The target is a DUF3303 domain-containing protein. Its site combines a helix bearing aromatic and basic side chains with a neighbouring strand and nearby loops.

Target sequence: MQFMVIETFRNQDAKTVYRRFKEKGRMMPDGLAFVASYVTADLGRCFQVMECEDVTLLQRWVAEWSDIVAFEIVPVAAGKDVGAALSGQL

The starting design is an 88-residue minibinder: NNPNLTPREKRVAARIARNFLSVLDQYEERNVPLLPSPAIRRLVRRIIRRGRQQAEQAIAEEASLEVVDSIMADTIIAILDAVEIDNQ

Co-folded model of the target and the binder:
């Protein structure tokens, strides 16, 4: 299952986030994977697509960052996969 | 740091590095001209050029995600430090 993970840096403090990122890496538990990762052009937010079979892996990862990052997490599917699923109903 | 990367690990790291190159291009095109100081604009362009060169080399060398992440963090921190000077 895939998730759009929208990250906003608390207090507009991107530098603290990137400092922890450099020191500790992404801190991803096994079974949680990036599909895509985007930084906004003003460097103020991140949009990531993540994949896992167990949503508690995503929650554990969020807990490592929630003190300095605000999260919005939206379940998503690729547009091609939605189109394929709906073609049998048209 | 490239001892036994799988083909998938190499592809993920390269994709993230290429996405970062696109971010640097957009920042230079859209954000750098908005900086009020000509000296800071030149400094930020130099930081971007260095970050681009490092990311391009990391792609060519099939570097690990850890290496790509370090390049991105160093580049972004340096840009933000320079921008903070311009805000004073």
């Amino acid at each position: 299952m895939q998730f759009m993970v929208i990250e906003t840096f608390r207090n507009q403090d991107a530098k603290t986030v990137y400092r922890r990122f450099k020191e500790k890496g992404r801190m991803m538990p096994d079974g949680l994977a990036f599909v895509a990762s985007y930084v906004t052009a003003d460097l103020g937010r991140c949009f990531q697509v993540m994949e896992c079979e167990d949503v508690t892996l995503l929650q554990r990862w969020v807990a490592e960052w929630s003190d300095i990052v605000a999260f919005e997490i939206v379940p998503v599917a690729a547009g091609k996969d939605v189109g394929a699923a709906l073609s049998g109903q048209l | 740091n490239n001892p036994n990367l799988t083909p998938r690990e190499k592809r993920v790291a390269a994709r993230i590095a290429r996405n970062f190159l696109s971010v640097l291009d957009q920042y230079e095109e859209r954000n750098v001209p908005l900086l009020p100081s000509p000296a800071i604009r030149r400094l930020v362009r130099r930081i971007i050029r260095r970050g681009r060169q490092q990311a391009e080399q990391a792609i060519a060398e099939e570097a690990s995600l850890e290496v790509v992440d370090s390049i991105m963090a160093d580049t972004i921190i340096a840009i933000l430090d320079a921008v903070e000077i311009d805000n004073q």

The binder's helix 1 runs along the target strand from Val35 to Val39 and reaches the loop beyond it, while its helix 3 lies against the target helix from Ala14 to Lys22. Every structure and binding verdict here comes from computation rather than experiment. Each mutant is made from, and compared with, the best design so far, which we'll call the working design.

We begin with Asn31Met in helix 1, where the asparagine only grazes target Ala41 and Asp42. Under this mutation, predicted binding is essentially unaffected. Methionine settles against Asp42, apparently too small a gain to matter, and the starting design stays.

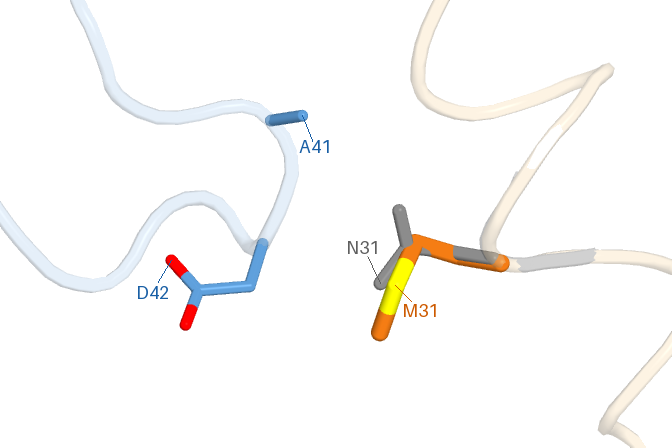
Asn31Met beside target Ala41 and Asp42, with the old side chain gray, the new one orange and target residues blue. Only one of the repeated predictions is pictured each time, with dashes for its possible hydrogen bonds; the text goes by what most predictions agree on, which may be fewer bonds.

Asp81Pro replaces a helix 3 aspartate that forms a salt bridge with target Lys15. The predicted affinity trails that of the working design by a wide margin. The mutant cannot be placed on the target with confidence. Proline removes both the charge and a backbone amide hydrogen, so it probably disturbs the helix as well as breaking the bridge.

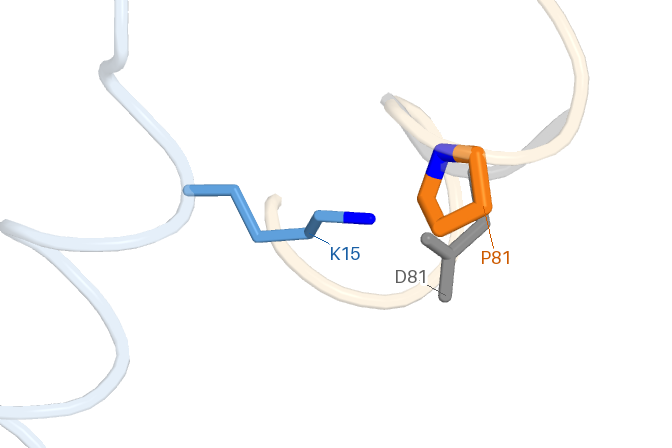
Asp81Pro with target Lys15.

Asp69Trp + Ile77Gln alters helix 3 twice. Asp69 touches target Phe21 and pairs with Arg26, while Ile77 rests on target Tyr18 and Arg19. We'd expect binding to be far weaker than the working design's. No reliable bound arrangement emerges, and the cause could be the lost charge pair, the bulky indole or a polar amide in a greasy contact.

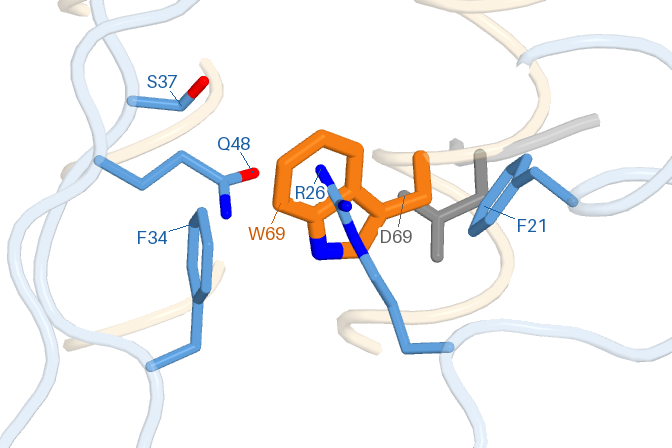
Asp69Trp among target Phe21, Arg26, Phe34, Ser37 and Gln48.

Pro3Ser changes a binder loop residue that has no persistent contact with the target. This mutant is expected to bind about as well as the working design. Serine finds no steady partner either, which presumably explains the indifference, and it is not kept.

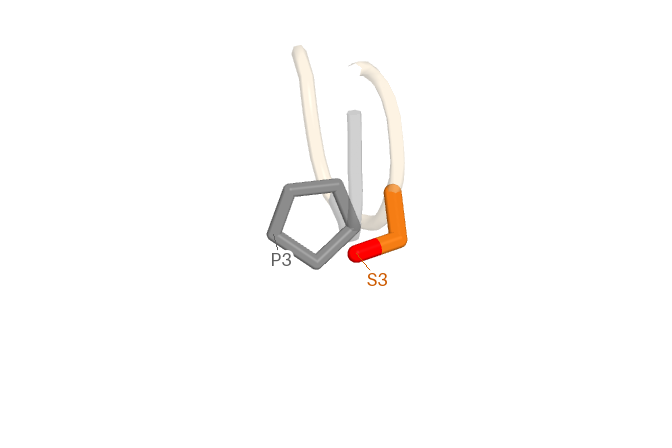
Pro3Ser, with the old binder overlaid on the new pose and no target residue near enough to draw.

Ala73Val + Ile77Leu changes the helix 3 alanine facing target Phe21 and Lys22, and the isoleucine on target Tyr18 and Arg19. Introduced into the working design, the pair produces a predicted gain in binding, and both are carried forward. Val73 now also reaches target Tyr18, and Leu77 adds target Lys15 and Lys22, although binder Asp74 no longer nestles against Lys22. Together they seem to cover the target helix more fully, but we cannot divide the credit.

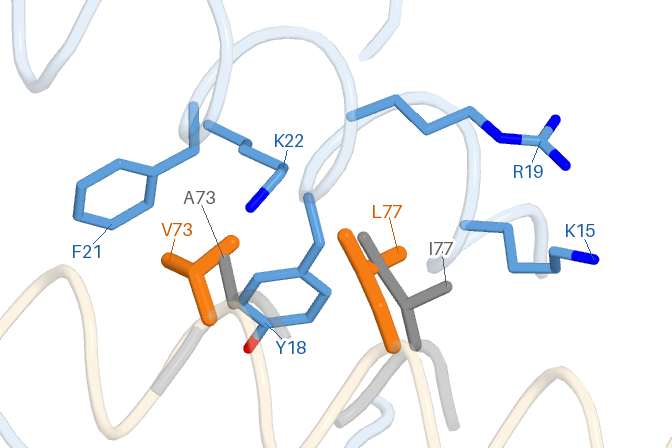
Ala73Val + Ile77Leu against target Lys15, Tyr18, Arg19, Phe21 and Lys22.

Asp69Leu + Ile76Tyr replaces the aspartate at target Phe21 and Arg26, along with a helix 3 isoleucine touching target Tyr18 and Leu43. The computed call on binding is unfavorable. Leu69 keeps its neighbours but cannot form the salt bridge. Tyr76 adds target Val39 and binder Leu80 gains target Tyr18, yet binder Val73 and Leu77 both lose target Lys22. The added packing may not repay those losses.

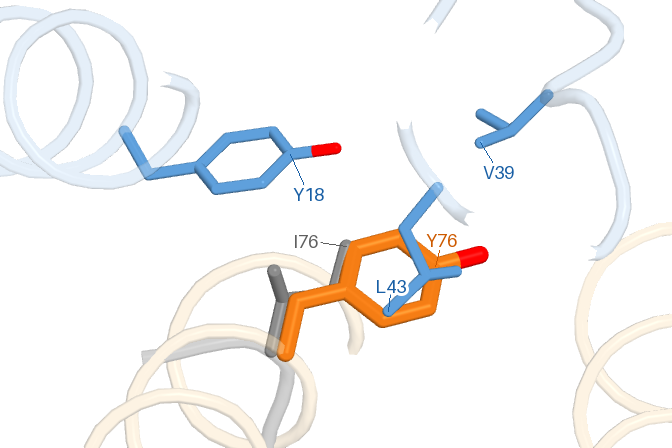
Ile76Tyr with target Tyr18, Val39 and Leu43.

Met72Glu + Leu77Glu puts acids into helix 3, where Met72 just brushes target Arg26 and Leu77 spans target Lys15, Tyr18, Arg19 and Lys22. Under this pair, modelled binding is much worse. Glu72 contacts and hydrogen bonds to target Tyr18, and Glu77 bridges to target Lys22, but the leucine's broad packing is gone. Carboxylates are costly to strip of water, which probably makes them poor substitutes here despite the basic surroundings.

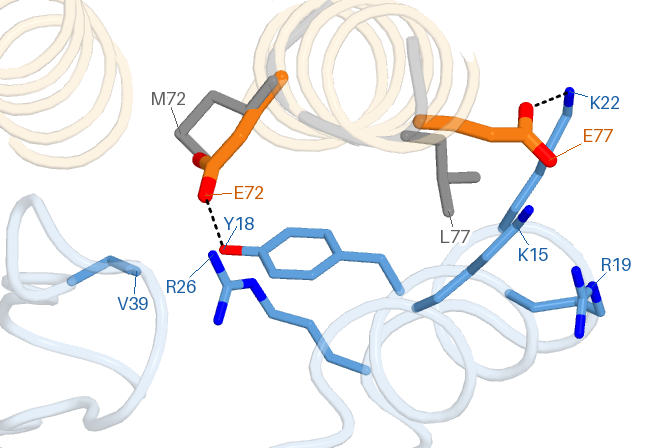
Met72Glu + Leu77Glu with target Lys15, Tyr18, Arg19, Lys22 and Arg26.

Asn31Met comes up again, now alongside Val73 and Leu77, with the asparagine still at the fringe of target Ala41 and Asp42. Its predicted affinity roughly equals that of the working design. Methionine again leans on Asp42 to no evident benefit, so asparagine stays.

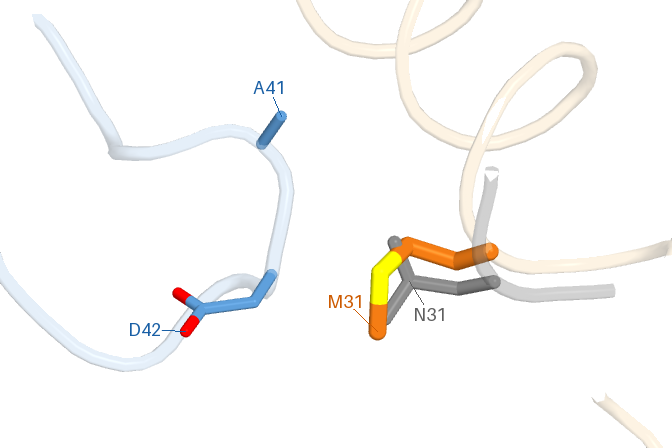
Asn31Met next to target Ala41 and Asp42.

Ile16His replaces a helix 1 isoleucine lying against target Ser37. For this mutant, we'd expect binding to be far stronger than the working design's, and it takes over that role. His16 hydrogen bonds to target Arg26 and sits against Phe34. Binder Val12 and Met72 also gain target Phe34 and Phe21 respectively, while binder Gln26 and Ile76 ease away from target Ala41 and Leu43. Histidine likely suits this spot because it offers both a flat ring for the aromatic neighbour and an acceptor nitrogen for the arginine.

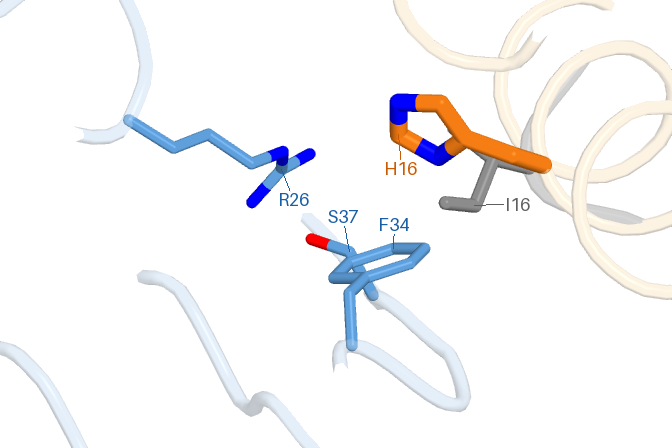
Ile16His with target Arg26, Phe34 and Ser37.

Asp69Glu + Glu84Asp lengthens the helix 3 acid paired with target Arg26 and shortens the one paired with target Lys15. The mutant is predicted to bind less avidly than the working design. Both bridges survive and binder Gln26 regains target Ala41, but His16 loses its hydrogen bond to target Arg26 and Met72 leaves target Phe21. One reading is that the longer acid disturbs the arginine it shares with His16, though the change at 84 may contribute.

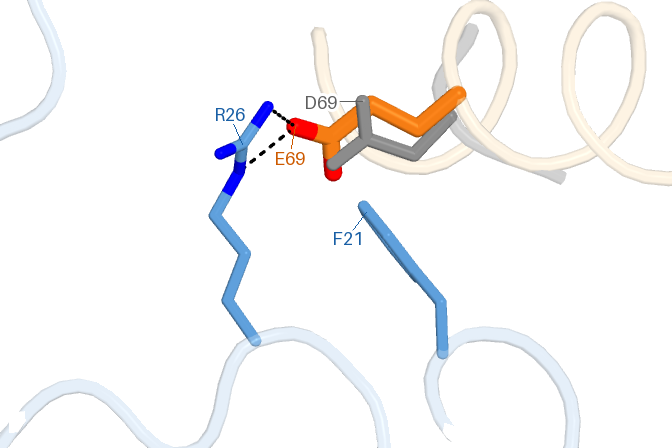
Asp69Glu with target Phe21 and Arg26.

Val73Ile + Asp74Glu adds a carbon to each of two helix 3 neighbours. Val73 touches target Tyr18, Phe21 and Lys22, and Asp74 bridges to that lysine. In the working design, the pair produces no net change in predicted binding and is not retained. Ile73 keeps the valine's partners, and Glu74 keeps the bridge while lying closer along Lys22. Binder Leu77 loses that same lysine, so the changes may cancel.

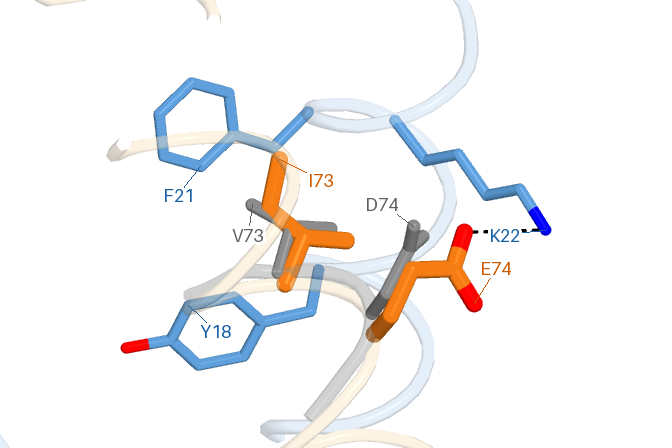
Val73Ile + Asp74Glu against target Tyr18, Phe21 and Lys22.

Gln26Tyr changes a helix 1 glutamine that now only skims target Ala41. The predicted effect on binding is unfavorable. Tyrosine makes fuller contact with Ala41, so the contacts do not explain the loss.

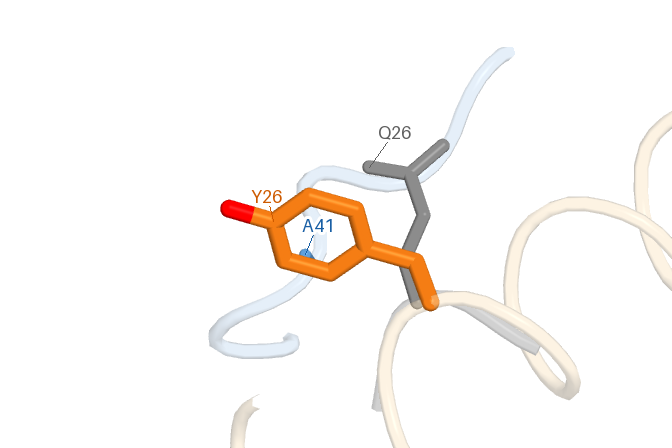
Gln26Tyr beside target Ala41.

Val23Phe + Asn31Met alters helix 1, where Val23 touches target Val39 and Asn31 hardly reaches target Ala41 and Asp42. Under these mutations, predicted binding is better, and both join the working design. Phe23 spreads across target Val39, Thr40, Ala41 and Leu43, and Met31 meets Ala41 and Asp42. Target Leu43 also trades binder Tyr27 for Ile76 and Leu80. Since Asn31Met alone was neutral in earlier backgrounds, the ring's wider coverage is the likelier cause, though the two may cooperate.

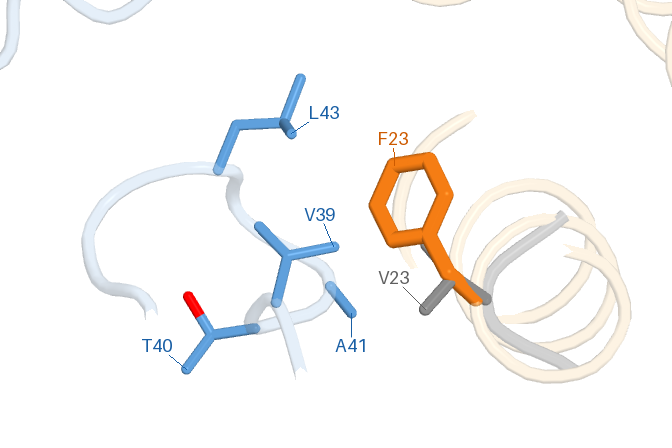
Val23Phe with target Val39, Thr40, Ala41 and Leu43.

His16Ile + Asn19Tyr removes the histidine at target Arg26 and Phe34, plus a helix 1 asparagine that hydrogen bonds to the target's Ser37 backbone and touches Tyr38. The computed affinity falls far behind the working design's. Tyr19 contacts target Ala36, Ser37 and Tyr38, exchanging the backbone bond for one to Tyr38. Ile16 scarcely reaches target Arg26 and Ser37, and binder Leu65 loses target Phe34, although Asp69 draws closer to the arginine. Losing histidine plausibly explains much of this, given its earlier effect alone.

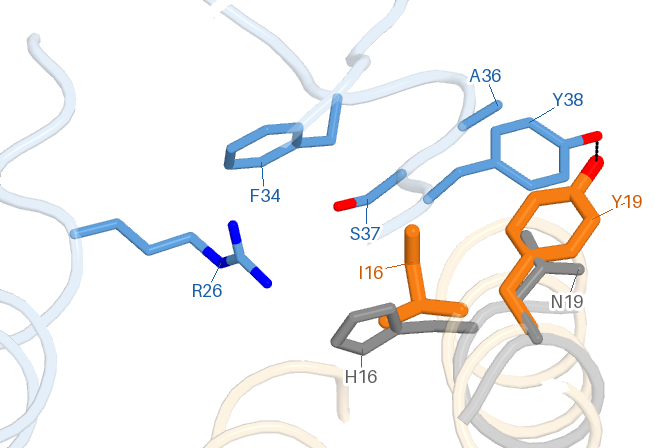
His16Ile + Asn19Tyr with target Arg26, Phe34, Ala36, Ser37 and Tyr38.

Asn19Ser + Leu65Ile changes that same asparagine at target Ser37 and Tyr38, and the helix 3 leucine on target Phe34. We'd expect binding on par with the working design's, so neither is adopted. Serine preserves the backbone hydrogen bond and the Tyr38 contact, and isoleucine still meets Phe34, so each appears to do its predecessor's job.

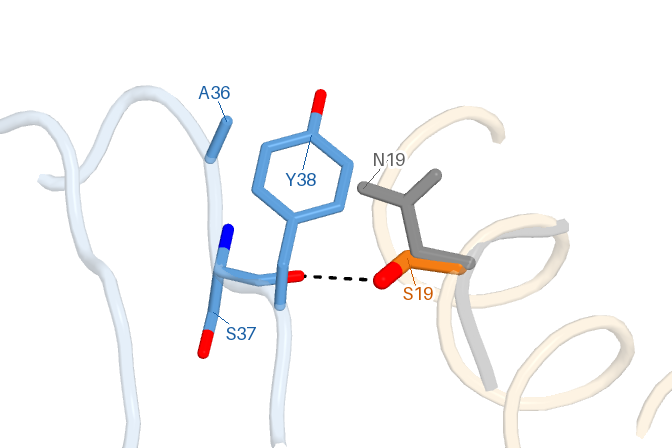
Asn19Ser along target Ala36, Ser37 and Tyr38.

Leu65Tyr + Val73Trp puts aromatics in place of the leucine on target Phe34 and the valine among target Tyr18, Phe21 and Lys22. This mutant is predicted to bind far less avidly than the working design. Tyr65 holds Phe34, but Trp73 gives up Phe21 and Lys22 to lie on target Phe9 and Tyr18, and His16 loses its bond to target Arg26. The indole may be too large for the valine's niche, though the tyrosine could share the blame.

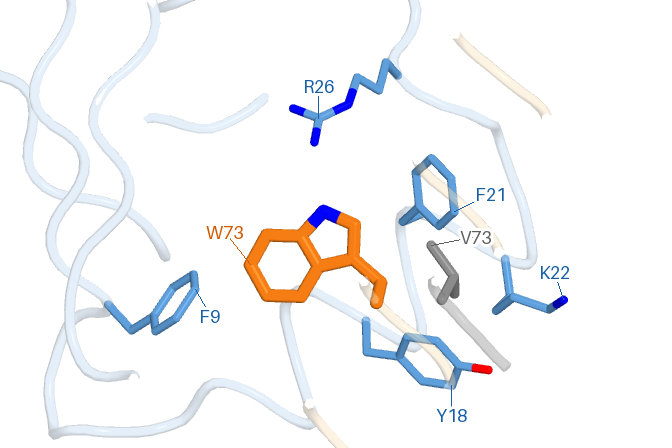
Val73Trp among target Phe9, Tyr18, Phe21, Lys22 and Arg26.

Val73Phe + Glu84Arg enlarges the same valine and reverses the charge that pairs with target Lys15. Introduced into the working design, it produces a large predicted loss in binding. Phe73 retains target Tyr18, Phe21 and Lys22, but Arg84 brings positive charge close to Lys15, and binder Asp69 slips off Phe21. Repulsion and crowding are both plausible causes.

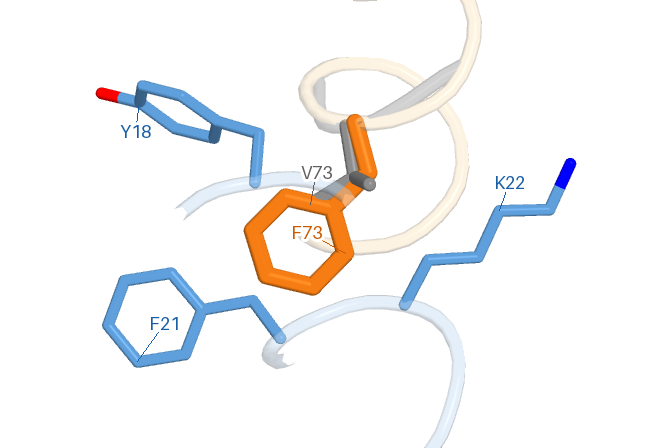
Val73Phe against target Tyr18, Phe21 and Lys22.

Leu65Phe + Val73Glu again replaces the leucine on target Phe34 and the valine on the target helix. The computed verdict on binding is unfavorable. Phe65 touches target Arg26 as well as Phe34, while His16 loses its bond to that arginine. Glu73 keeps target Phe21 and Lys22 but drops Tyr18. Both mutants with a ring at 65 lose the histidine's bond, which hints at interference, but both also change 73.

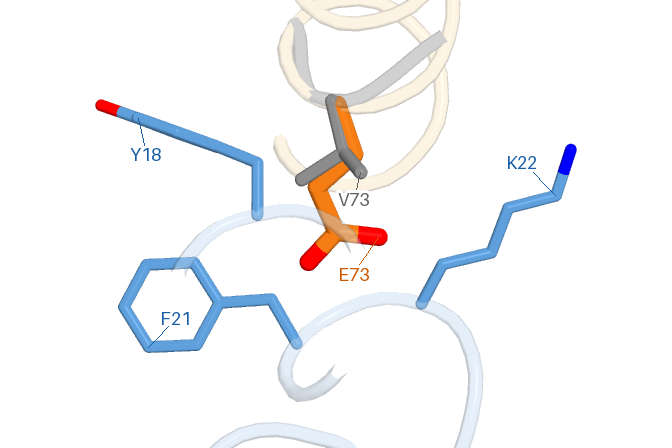
Val73Glu with target Tyr18, Phe21 and Lys22.

His16Val + Met31Glu replaces the histidine at target Arg26 and Phe34 and the methionine on target Ala41 and Asp42. Under this pair, predicted binding is worse. Val16 still touches Phe34, but its side chain cannot hydrogen bond to Arg26. Glu31 keeps the methionine's neighbours while setting an acid beside target Asp42. Either could account for the loss.

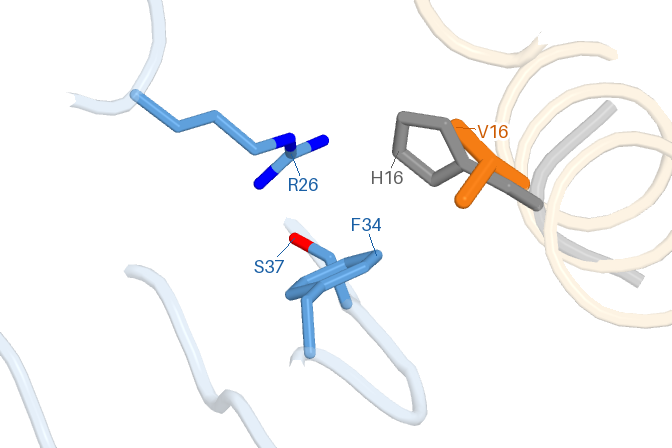
His16Val with target Arg26, Phe34 and Ser37.

The best design overall carries Ile16His + Val23Phe + Asn31Met + Ala73Val + Ile77Leu. It is predicted to bind far better than the start, through a confidently modelled interface.

Final sequence: NNPNLTPREKRVAARHARNFLSFLDQYEERMVPLLPSPAIRRLVRRIIRRGRQQAEQAIAEEASLEVVDSIMVDTILAILDAVEIDNQ

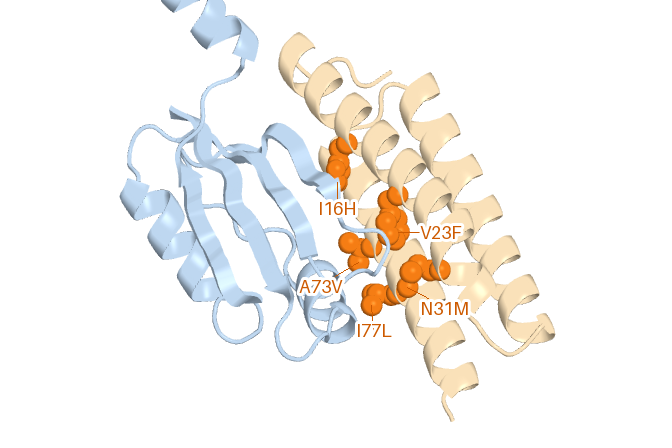
The whole final complex, with the target pale blue, the binder pale orange and side chains that differ from the start as orange spheres.

On the binder's helix 1, the predictions favor histidine at 16, where it engages both target Arg26 and Phe34 and gives the only gain traced to a single mutation. They also favor phenylalanine at 23, accompanied by methionine at 31, to cover the target from Val39 to Leu43. A small polar residue at 19, asparagine or serine, can bond to the target strand's backbone. Binder Arg15 does likewise at target Val35, and Arg8 pairs with target Glu51, though neither was varied.

On helix 3, they favor moderately sized aliphatic side chains: valine or isoleucine at 73, leucine at 77, and leucine or isoleucine at 65, with Met72, Ile76 and Leu80 completing the nonpolar face. Acids border that face, with binder Asp69 meeting target Arg26, Asp74 meeting target Lys22, and Asp81 and Glu84 meeting target Lys15.

The predictions argue against proline at binder position 81 and tyrosine at 26. Less certainly, because these mutations came in pairs, they also disfavor rings at 65, rings or an acid at 73, polar residues at 77, positive charge at 84, and replacing Asp69. Every mutant that loses the hydrogen bond between binder His16 and target Arg26 is predicted to bind more weakly, so that is the contact to watch when changing anything nearby.